Antibody Fv design against the Clostridium ATP synthase epsilon chain

The target is the ATP synthase epsilon chain from Clostridium: MSKTFKVSIIAPGKAPIKMEAERLTTLTKDGQIEFKANHAPIIVSTIPTSTLIVNGDKKEEVFTSSGIIYIKENELKFCCDAVERPTDIDLERAEKSKDRAEKRLKENKNIDVERAKRALARANARINIISVNH

The starting Fv, numbered sequentially along each chain, is: VH: QVELVQSGAEVKKPGESLKISCKGSGYNFANNIVGWVRQAPGKGLEWMGIILPGNSIIRYSPSFQGQVTISADKSISTAYLQWSSLKASDTAMYYCATLDLDLFTFAYWGQGTLVTVSS VL: DIALTQPASVSGSPGQSITISCTGTSSYNIGYYEISWYQQHPGKAPKLMIYDDSKRPSGVSNRFSGSKSGNTASLTISGLQAEDEADYYCSSDESFITGGVFGGGTKLTVL

Predicted complex (target, then binder):
Amino acid sequence: MSKTFKVSIIAPGKAPIKMEAERLTTLTKDGQIEFKANHAPIIVSTIPTSTLIVNGDKKEEVFTSSGIIYIKENELKFCCDAVERPTDIDLERAEKSKDRAEKRLKENKNIDVERAKRALARANARINIISVNH
Amino acid sequence: QVELVQSGAEVKKPGESLKISCKGSGYNFANNIVGWVRQAPGKGLEWMGIILPGNSIIRYSPSFQGQVTISADKSISTAYLQWSSLKASDTAMYYCATLDLDLFTFAYWGQGTLVTVSS
Amino acid sequence: DIALTQPASVSGSPGQSITISCTGTSSYNIGYYEISWYQQHPGKAPKLMIYDDSKRPSGVSNRFSGSKSGNTASLTISGLQAEDEADYYCSSDESFITGGVFGGGTKLTVL
């Protein structure tokens, strides 16, 4: 049995990110989920978060938007709308997006509350990944 | 045995609405992707988008975003492709496809639905 | 831009081997993607012939083989037969995003 599995993170218009992992941790609507090597085949939907990928002492965090994880043959493919490494994140833009989302939620008028909550989650995930990876 | 059965051919006029269907059987419909593919007469194949019915996840190819609606009714194992206002350029064969979950590749295809839009 | 380029047509005689190429662009390097190949006879749905660059589904003849090197994938058909006359499409695997990207297709004629 392998201690590691292959990870491919795939987003439109970007070269796939490929790595080996002992575990991958991300977020679903039902809470945090972690995958390890030799997982049975599965399809899971995800929501925006910082995704943590660990192989031994090596830890990587990437922003992943809403997406789908599927697993086969000891390989995890994470297909999401966007993936961003810490070096790709514009902190000023992410903080402005957070401010806009918080303002809309505070006003609590004829708005799509779920859209505002998702926008806030995306902004917070981006900001958090930058502050953790220093 | 995985099977996808599509609704019959349609002849329509520009401006009319249309909803075509793809009924899956022999597998867990809610837990598998359904993709839609367009093939204009004499042309190649192009992916339109996908749906994961159990989670209501829908993704469109950029060329088709806002042009069609993909939906599903998991209670009857059926996916749909829908136009609110057809154009002559929508004349094409439309296929649905689903994954073989051992291969995780689109191995199962419906028979196709020919849509003809002419004045 | 995102595109997969195939030759418009190829031809061969019965018993020959032929190869159909599928090439990405400078901005869409298919070396990073898994490639599938589909066969389509006139009026029929596509049939999966190759997945994950080189693997054959059950029921597909070992006369069909796939490979990929750099930005080019290839489908090779050995021992060409009349029933191999069809259109062939490569597709990059983006199944859980929007389905993928198809090449333009190649018409195979068996002379």
């Amino acid at each position: 049995m392998s201690k590691t599995f292959k990870v491919s993170i795939i987003a439109p218009g970007k070269a796939p990110i490929k790595m080996e992992a002992e575990r991958l941790t991300t977020l679903t609507k039902d809470g945090q989920i972690e995958f390890k090597a030799n997982h049975a085949p599965i399809i899971v939907s995800t929501i925006p978060t910082s995704t943590l990928i660990v192989n031994g002492d090596k830890k990587e965090e990437v922003f992943t938007s809403s997406g789908i994880i599927y697993i086969k043959e000891n390989e995890l493919k994470f297909c999401c709308d966007a993936v961003e490494r810490p070096t790709d994140i514009d902190l000023e833009r992410a903080e402005k997006s957070k401010d806009r989302a918080e303002k809309r939620l505070k006003e609590n008028k004829n708005i799509d509350v779920e859209r505002a909550k998702r926008a806030l989650a995306r902004a917070n995930a981006r900001i958090n990944i930058i502050s953790v990876n220093h | 045995q995985v099977e996808l059965v599509q609704s019959g051919a349609e002849v329509k006029k520009p401006g009319e609405s249309l909803k075509i269907s793809c009924k899956g059987s022999g597998y867990n419909f809610a837990n598998n992707i359904v993709g839609w593919v367009r093939q204009a007469p004499g042309k190649g194949l192009e992916w339109m988008g996908i749906i994961l019915p159990g989670n209501s996840i829908i993704r469109y190819s950029p060329s088709f975003q806002g042009q069609v609606t993909i939906s599903a009714d998991k209670s009857i194992s059926t996916a749909y492709l829908q136009w609110s206002s057809l154009k002559a350029s929508d004349t094409a064969m439309y296929y649905c496809a689903t994954l073989d979950l051992d291969l995780f590749t689109f191995a199962y295809w419906g028979q196709g639905t020919l849509v003809t839009v002419s004045s | 831009d995102i595109a997969l380029t195939q030759p418009a047509s190829v031809s061969g005689s019965p018993g020959q081997s032929i190869t159909i190429s599928c090439t990405g662009t400078s901005s869409y390097n298919i070396g990073y993607y898994e490639i599938s190949w589909y066969q389509q006879h006139p009026g029929k749905a596509p049939k999966l012939m190759i997945y994950d660059d080189s693997k054959r589904p059950s029921g597909v003849s070992n006369r069909f083989s796939g490979s990929k090197s750099g930005n080019t994938a290839s489908l090779t058909i050995s021992g060409l037969q009349a029933e191999d006359e069809a259109d062939y499409y490569c597709s990059s695997d983006e199944s859980f995003i929007t389905g993928g990207v198809f090449g333009g297709g190649t018409k195979l004629t068996v002379l």

Every structure and binding outcome here is a computed prediction, with no experiment behind it.

1. We begin with VH R59G in CDR-H2 and VL E34F in CDR-L1, and the predicted effect is negative. Two charges disappear, one giving way to glycine and the other to an aromatic ring. Neither design can be placed reliably on the target, so contacts cannot explain the loss. The starting Fv remains the working design.

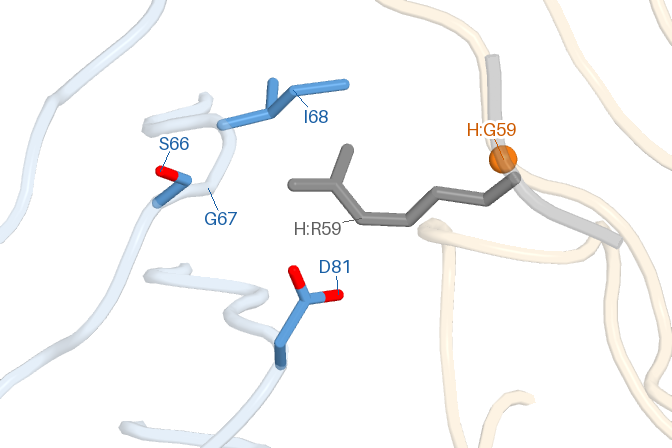
VH R59G is shown with the old side chain in gray, the new residue in orange, and target S66, G67, I68 and D81 in blue. Only one of the repeated predictions is pictured each time, with dashes for its possible hydrogen bonds; the discussion ignores those that don't recur across predictions.

2. With VH F104W in CDR-H3 and VL Y33L in CDR-L1, predicted affinity is lower. One aromatic side chain grows while another becomes aliphatic. The binding geometry is still uncertain, and we cannot tell which change is responsible.

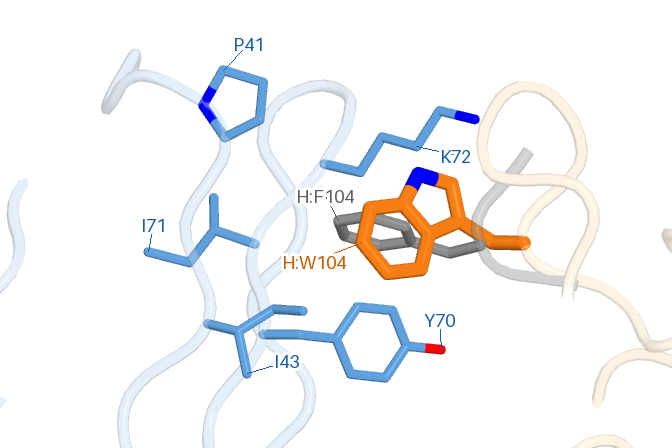
VH F104W is shown with target P41, I43, Y70, I71 and K72.

3. VL I97T, in CDR-L3, is computed to be unfavorable. Threonine keeps the branched shape but is smaller and more polar. This position may prefer a nonpolar side chain, although there are no dependable contacts to support that inference.

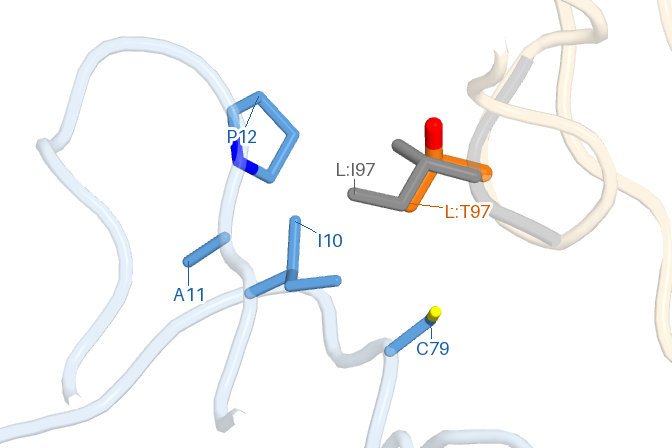
VL I97T appears with target I10, A11, P12 and C79.

4. At the same position, VL I97V leaves predicted binding essentially unchanged. Valine is about the size of threonine but lacks its hydroxyl, which suggests that polarity mattered more than size in the previous round. The docking remains unresolved, and the working design keeps isoleucine.

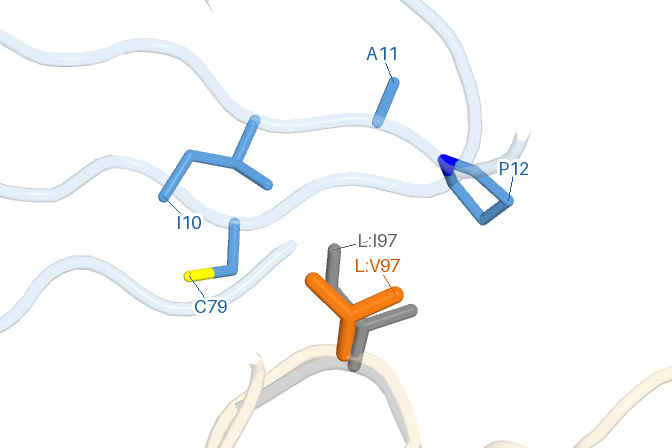
VL I97V appears with target I10, A11, P12 and C79.

5. VL Y33F is predicted to be tolerated, with no clear gain or loss. The ring stays and the hydroxyl goes, so the hydroxyl seems dispensable in this poorly defined complex. The change is not carried forward.

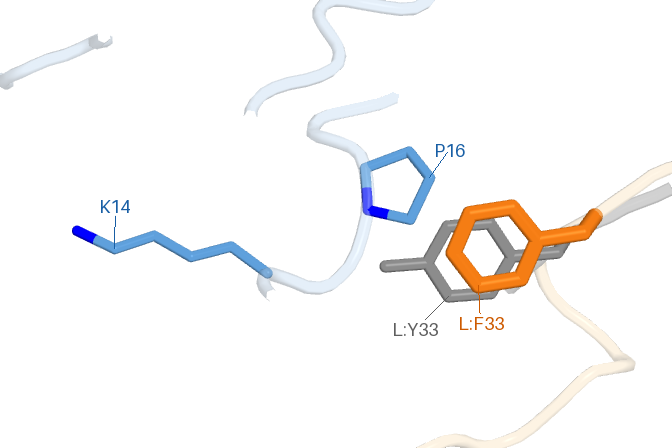
VL Y33F is drawn with target K14 and P16.

6. For VL Y33D, predicted binding is reduced. A short, charged side chain replaces the ring. Taken with the phenylalanine result, this hints at an aromatic preference, though again without a trustworthy pose. We stay with the starting Fv.

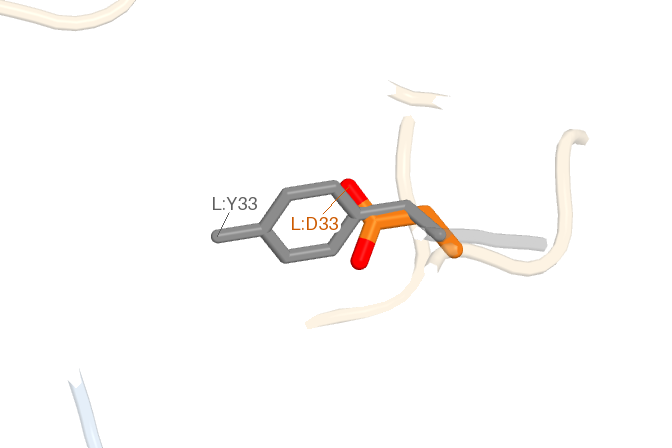
VL Y33D is shown with the old binder laid onto the new pose and no target residue near enough to draw.

7. VH N55D, in CDR-H2, is predicted to be advantageous. Where the asparagine design had no settled position, this one docks in a defined way: VH D55 lies against target K29 and S45, forming a salt bridge with the lysine and a hydrogen bond with the serine. Aspartate is nearly the same shape as asparagine, so the added negative charge plausibly anchors the loop. This becomes the working design.

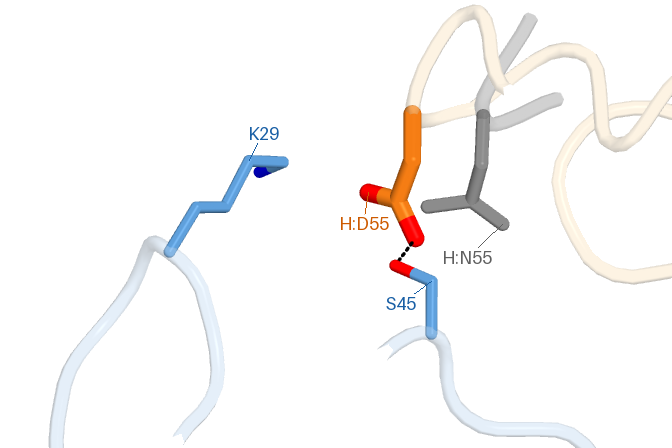
VH N55D is shown with target K29 and S45.

8. Next comes VH D55K, and the predicted effect is negative. The aspartate engaged target K29 and S45, whereas the lysine design has no reliable placement. A positive charge would be expected to repel target K29, which fits the idea of a charge anchor. We keep the aspartate.

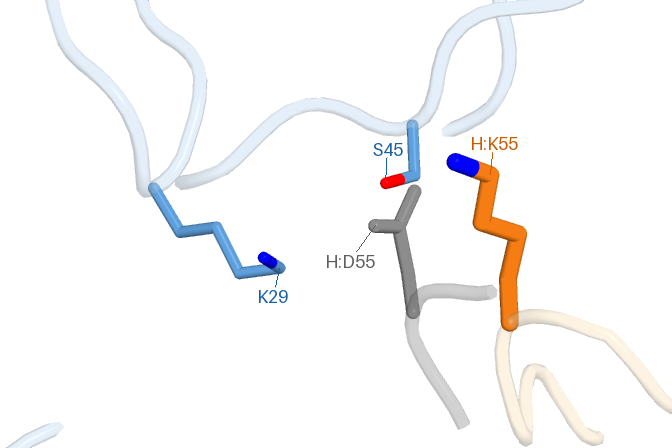
VH D55K is shown with target K29 and S45.

9. With VL F96A in CDR-L3, predicted affinity is about the same. Phenylalanine rests against target Y70 and C79, while alanine reaches only Y70. The ring apparently adds little despite touching the target. The working design stays as it is.

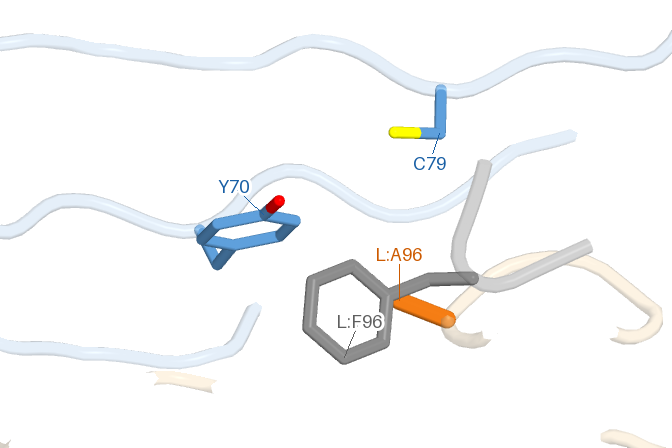
VL F96A appears with target Y70 and C79.

10. Together, VH R59D and VL I97L are computed to be unfavorable. In the working design, VH R59 forms a salt bridge with target D81, and VL I97 sits against target P12 and C79. After the changes, the pose is uncertain. Putting one aspartate opposite another is a likely cost, but leucine's different branching could also contribute. Neither change is kept.

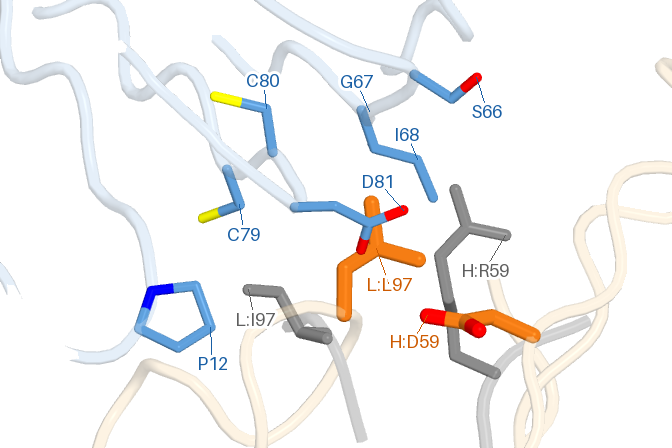
VL I97L and VH R59D are drawn with target residues including P12, I68, C79 and D81.

11. Pairing VH R59L with VL F96Y leaves predicted binding roughly unchanged. The leucine gives up the salt bridge to target D81 and meets target C79 instead. The tyrosine loses target C79 but stays against target Y70 and adds a hydrogen bond to it. Elsewhere, VH I33, L52 and I57 gain contact with target I68, while VH D55 loses its packing against target K29. Gains and losses may simply cancel, and the pair is not adopted.

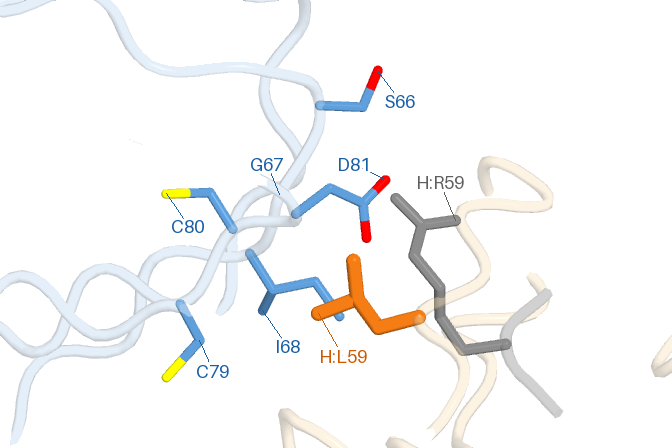
VH R59L is drawn with target residues including I68, C79 and D81.

12. The combination of VH L103A in CDR-H3 and VL I97E is predicted to be severely damaging. Beforehand, VH L103 hydrogen-bonds to target K72 through the backbone, and VL I97 touches target P12 and C79. Afterward, no credible pose remains. Alanine could in principle keep a backbone bond, so suspicion falls on placing glutamate against a nonpolar patch. That agrees with round 3, although this round does not separate the changes. Both are dropped.

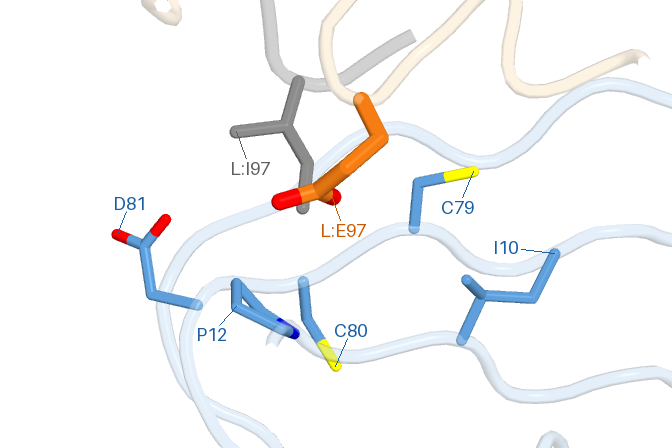
VL I97E is shown with target I10, P12, C79, C80 and D81.

13. With VH I33W, in CDR-H1, predicted affinity is much lower. Isoleucine only grazes target I68, and with tryptophan the complex is no longer well defined. A light contact need not mean spare room: the bulky indole may crowd the target or the neighboring binder loops. Isoleucine stays.

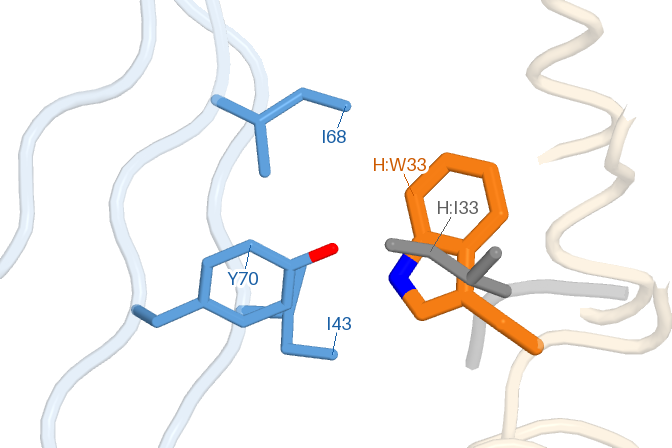
VH I33W appears with target I43, I68 and Y70.

14. VH I57Y, in CDR-H2, is computed to be strongly favorable. Isoleucine contacts only target S45, while tyrosine spreads across target S45, S66, G67 and I68. VH I33 now packs against target I68 as well, and VH D55 gains a hydrogen bond to the backbone of target S45. Glycine has no side chain, so the surface at target G67 probably suits a flat ring, which may also help seat its neighbors. The change joins the working design.

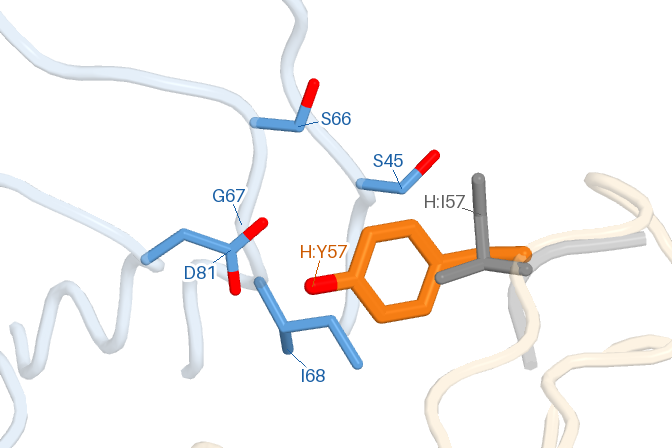
VH I57Y is shown with target S45, S66, G67, I68 and D81.

15. For VH L101I in CDR-H3 with VL E94P in CDR-L3, predicted binding is improved. The leucine touched only target I43, whereas isoleucine covers target P41, I42 and I43. The glutamate merely brushed target I10 and C79, and proline makes no lasting contact. Elsewhere, VL Y32 gains contact with target K14, and VL E34 is no longer close to the like-charged target E75. Packing is lost between VH I33 and target I68, and between VH Y57 and target S66. Broader hydrophobic contact, a stiffer loop or reduced repulsion could each help, so neither change can take sole credit. Both are carried forward.

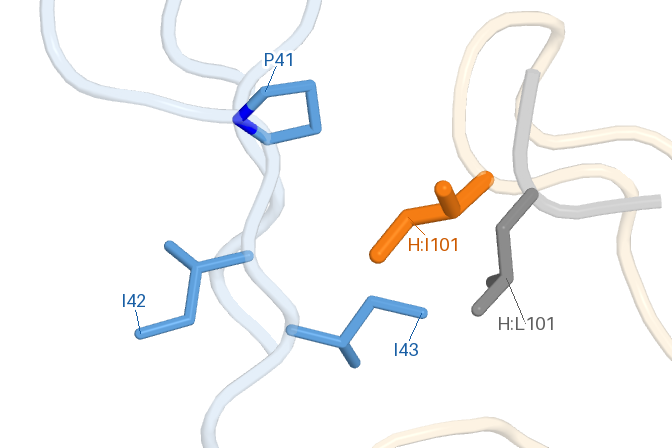
VH L101I is drawn with target P41, I42 and I43.

The best design overall carries VH N55D, I57Y and L101I, together with VL E94P. Its predicted binding is greatly improved over the start, and its interface is modelled with moderate confidence.

Its sequence is: VH: QVELVQSGAEVKKPGESLKISCKGSGYNFANNIVGWVRQAPGKGLEWMGIILPGDSYIRYSPSFQGQVTISADKSISTAYLQWSSLKASDTAMYYCATLDIDLFTFAYWGQGTLVTVSS VL: DIALTQPASVSGSPGQSITISCTGTSSYNIGYYEISWYQQHPGKAPKLMIYDDSKRPSGVSNRFSGSKSGNTASLTISGLQAEDEADYYCSSDPSFITGGVFGGGTKLTVL

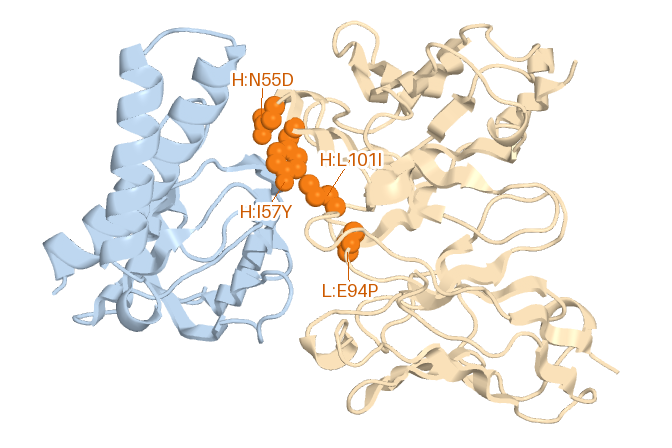
The whole final complex shows the target in pale blue, the binder in pale orange, and side chains that differ from the start as orange spheres.

So what does this target want from a binder? The predictions favor nonpolar side chains over its strands: VH I101 along target P41 to I43, supported by VH I33, L52 and F104 around target I43. They especially favor tyrosine at VH 57, lying across target S45, G67 and I68. VL 97, facing target P12 and C79, appears to suit a branched hydrophobic residue, while VL Y32 covers the target loop from K14 to P16. VL 96 is more forgiving.

Around that packing, the predictions favor complementary charges, most clearly aspartate at VH 55 beside target K29 and S45. The model also pairs VH R59 with target D81, although that bridge seems replaceable, and VL E34, D52 and K55 with target K77, K72 and E73, respectively, though none of these is tested alone. The predictions argue against lysine at VH 55, tryptophan at VH 33, aspartate at VL 33 and polar side chains at VL 97, and, less certainly, against an acidic residue at VH 59.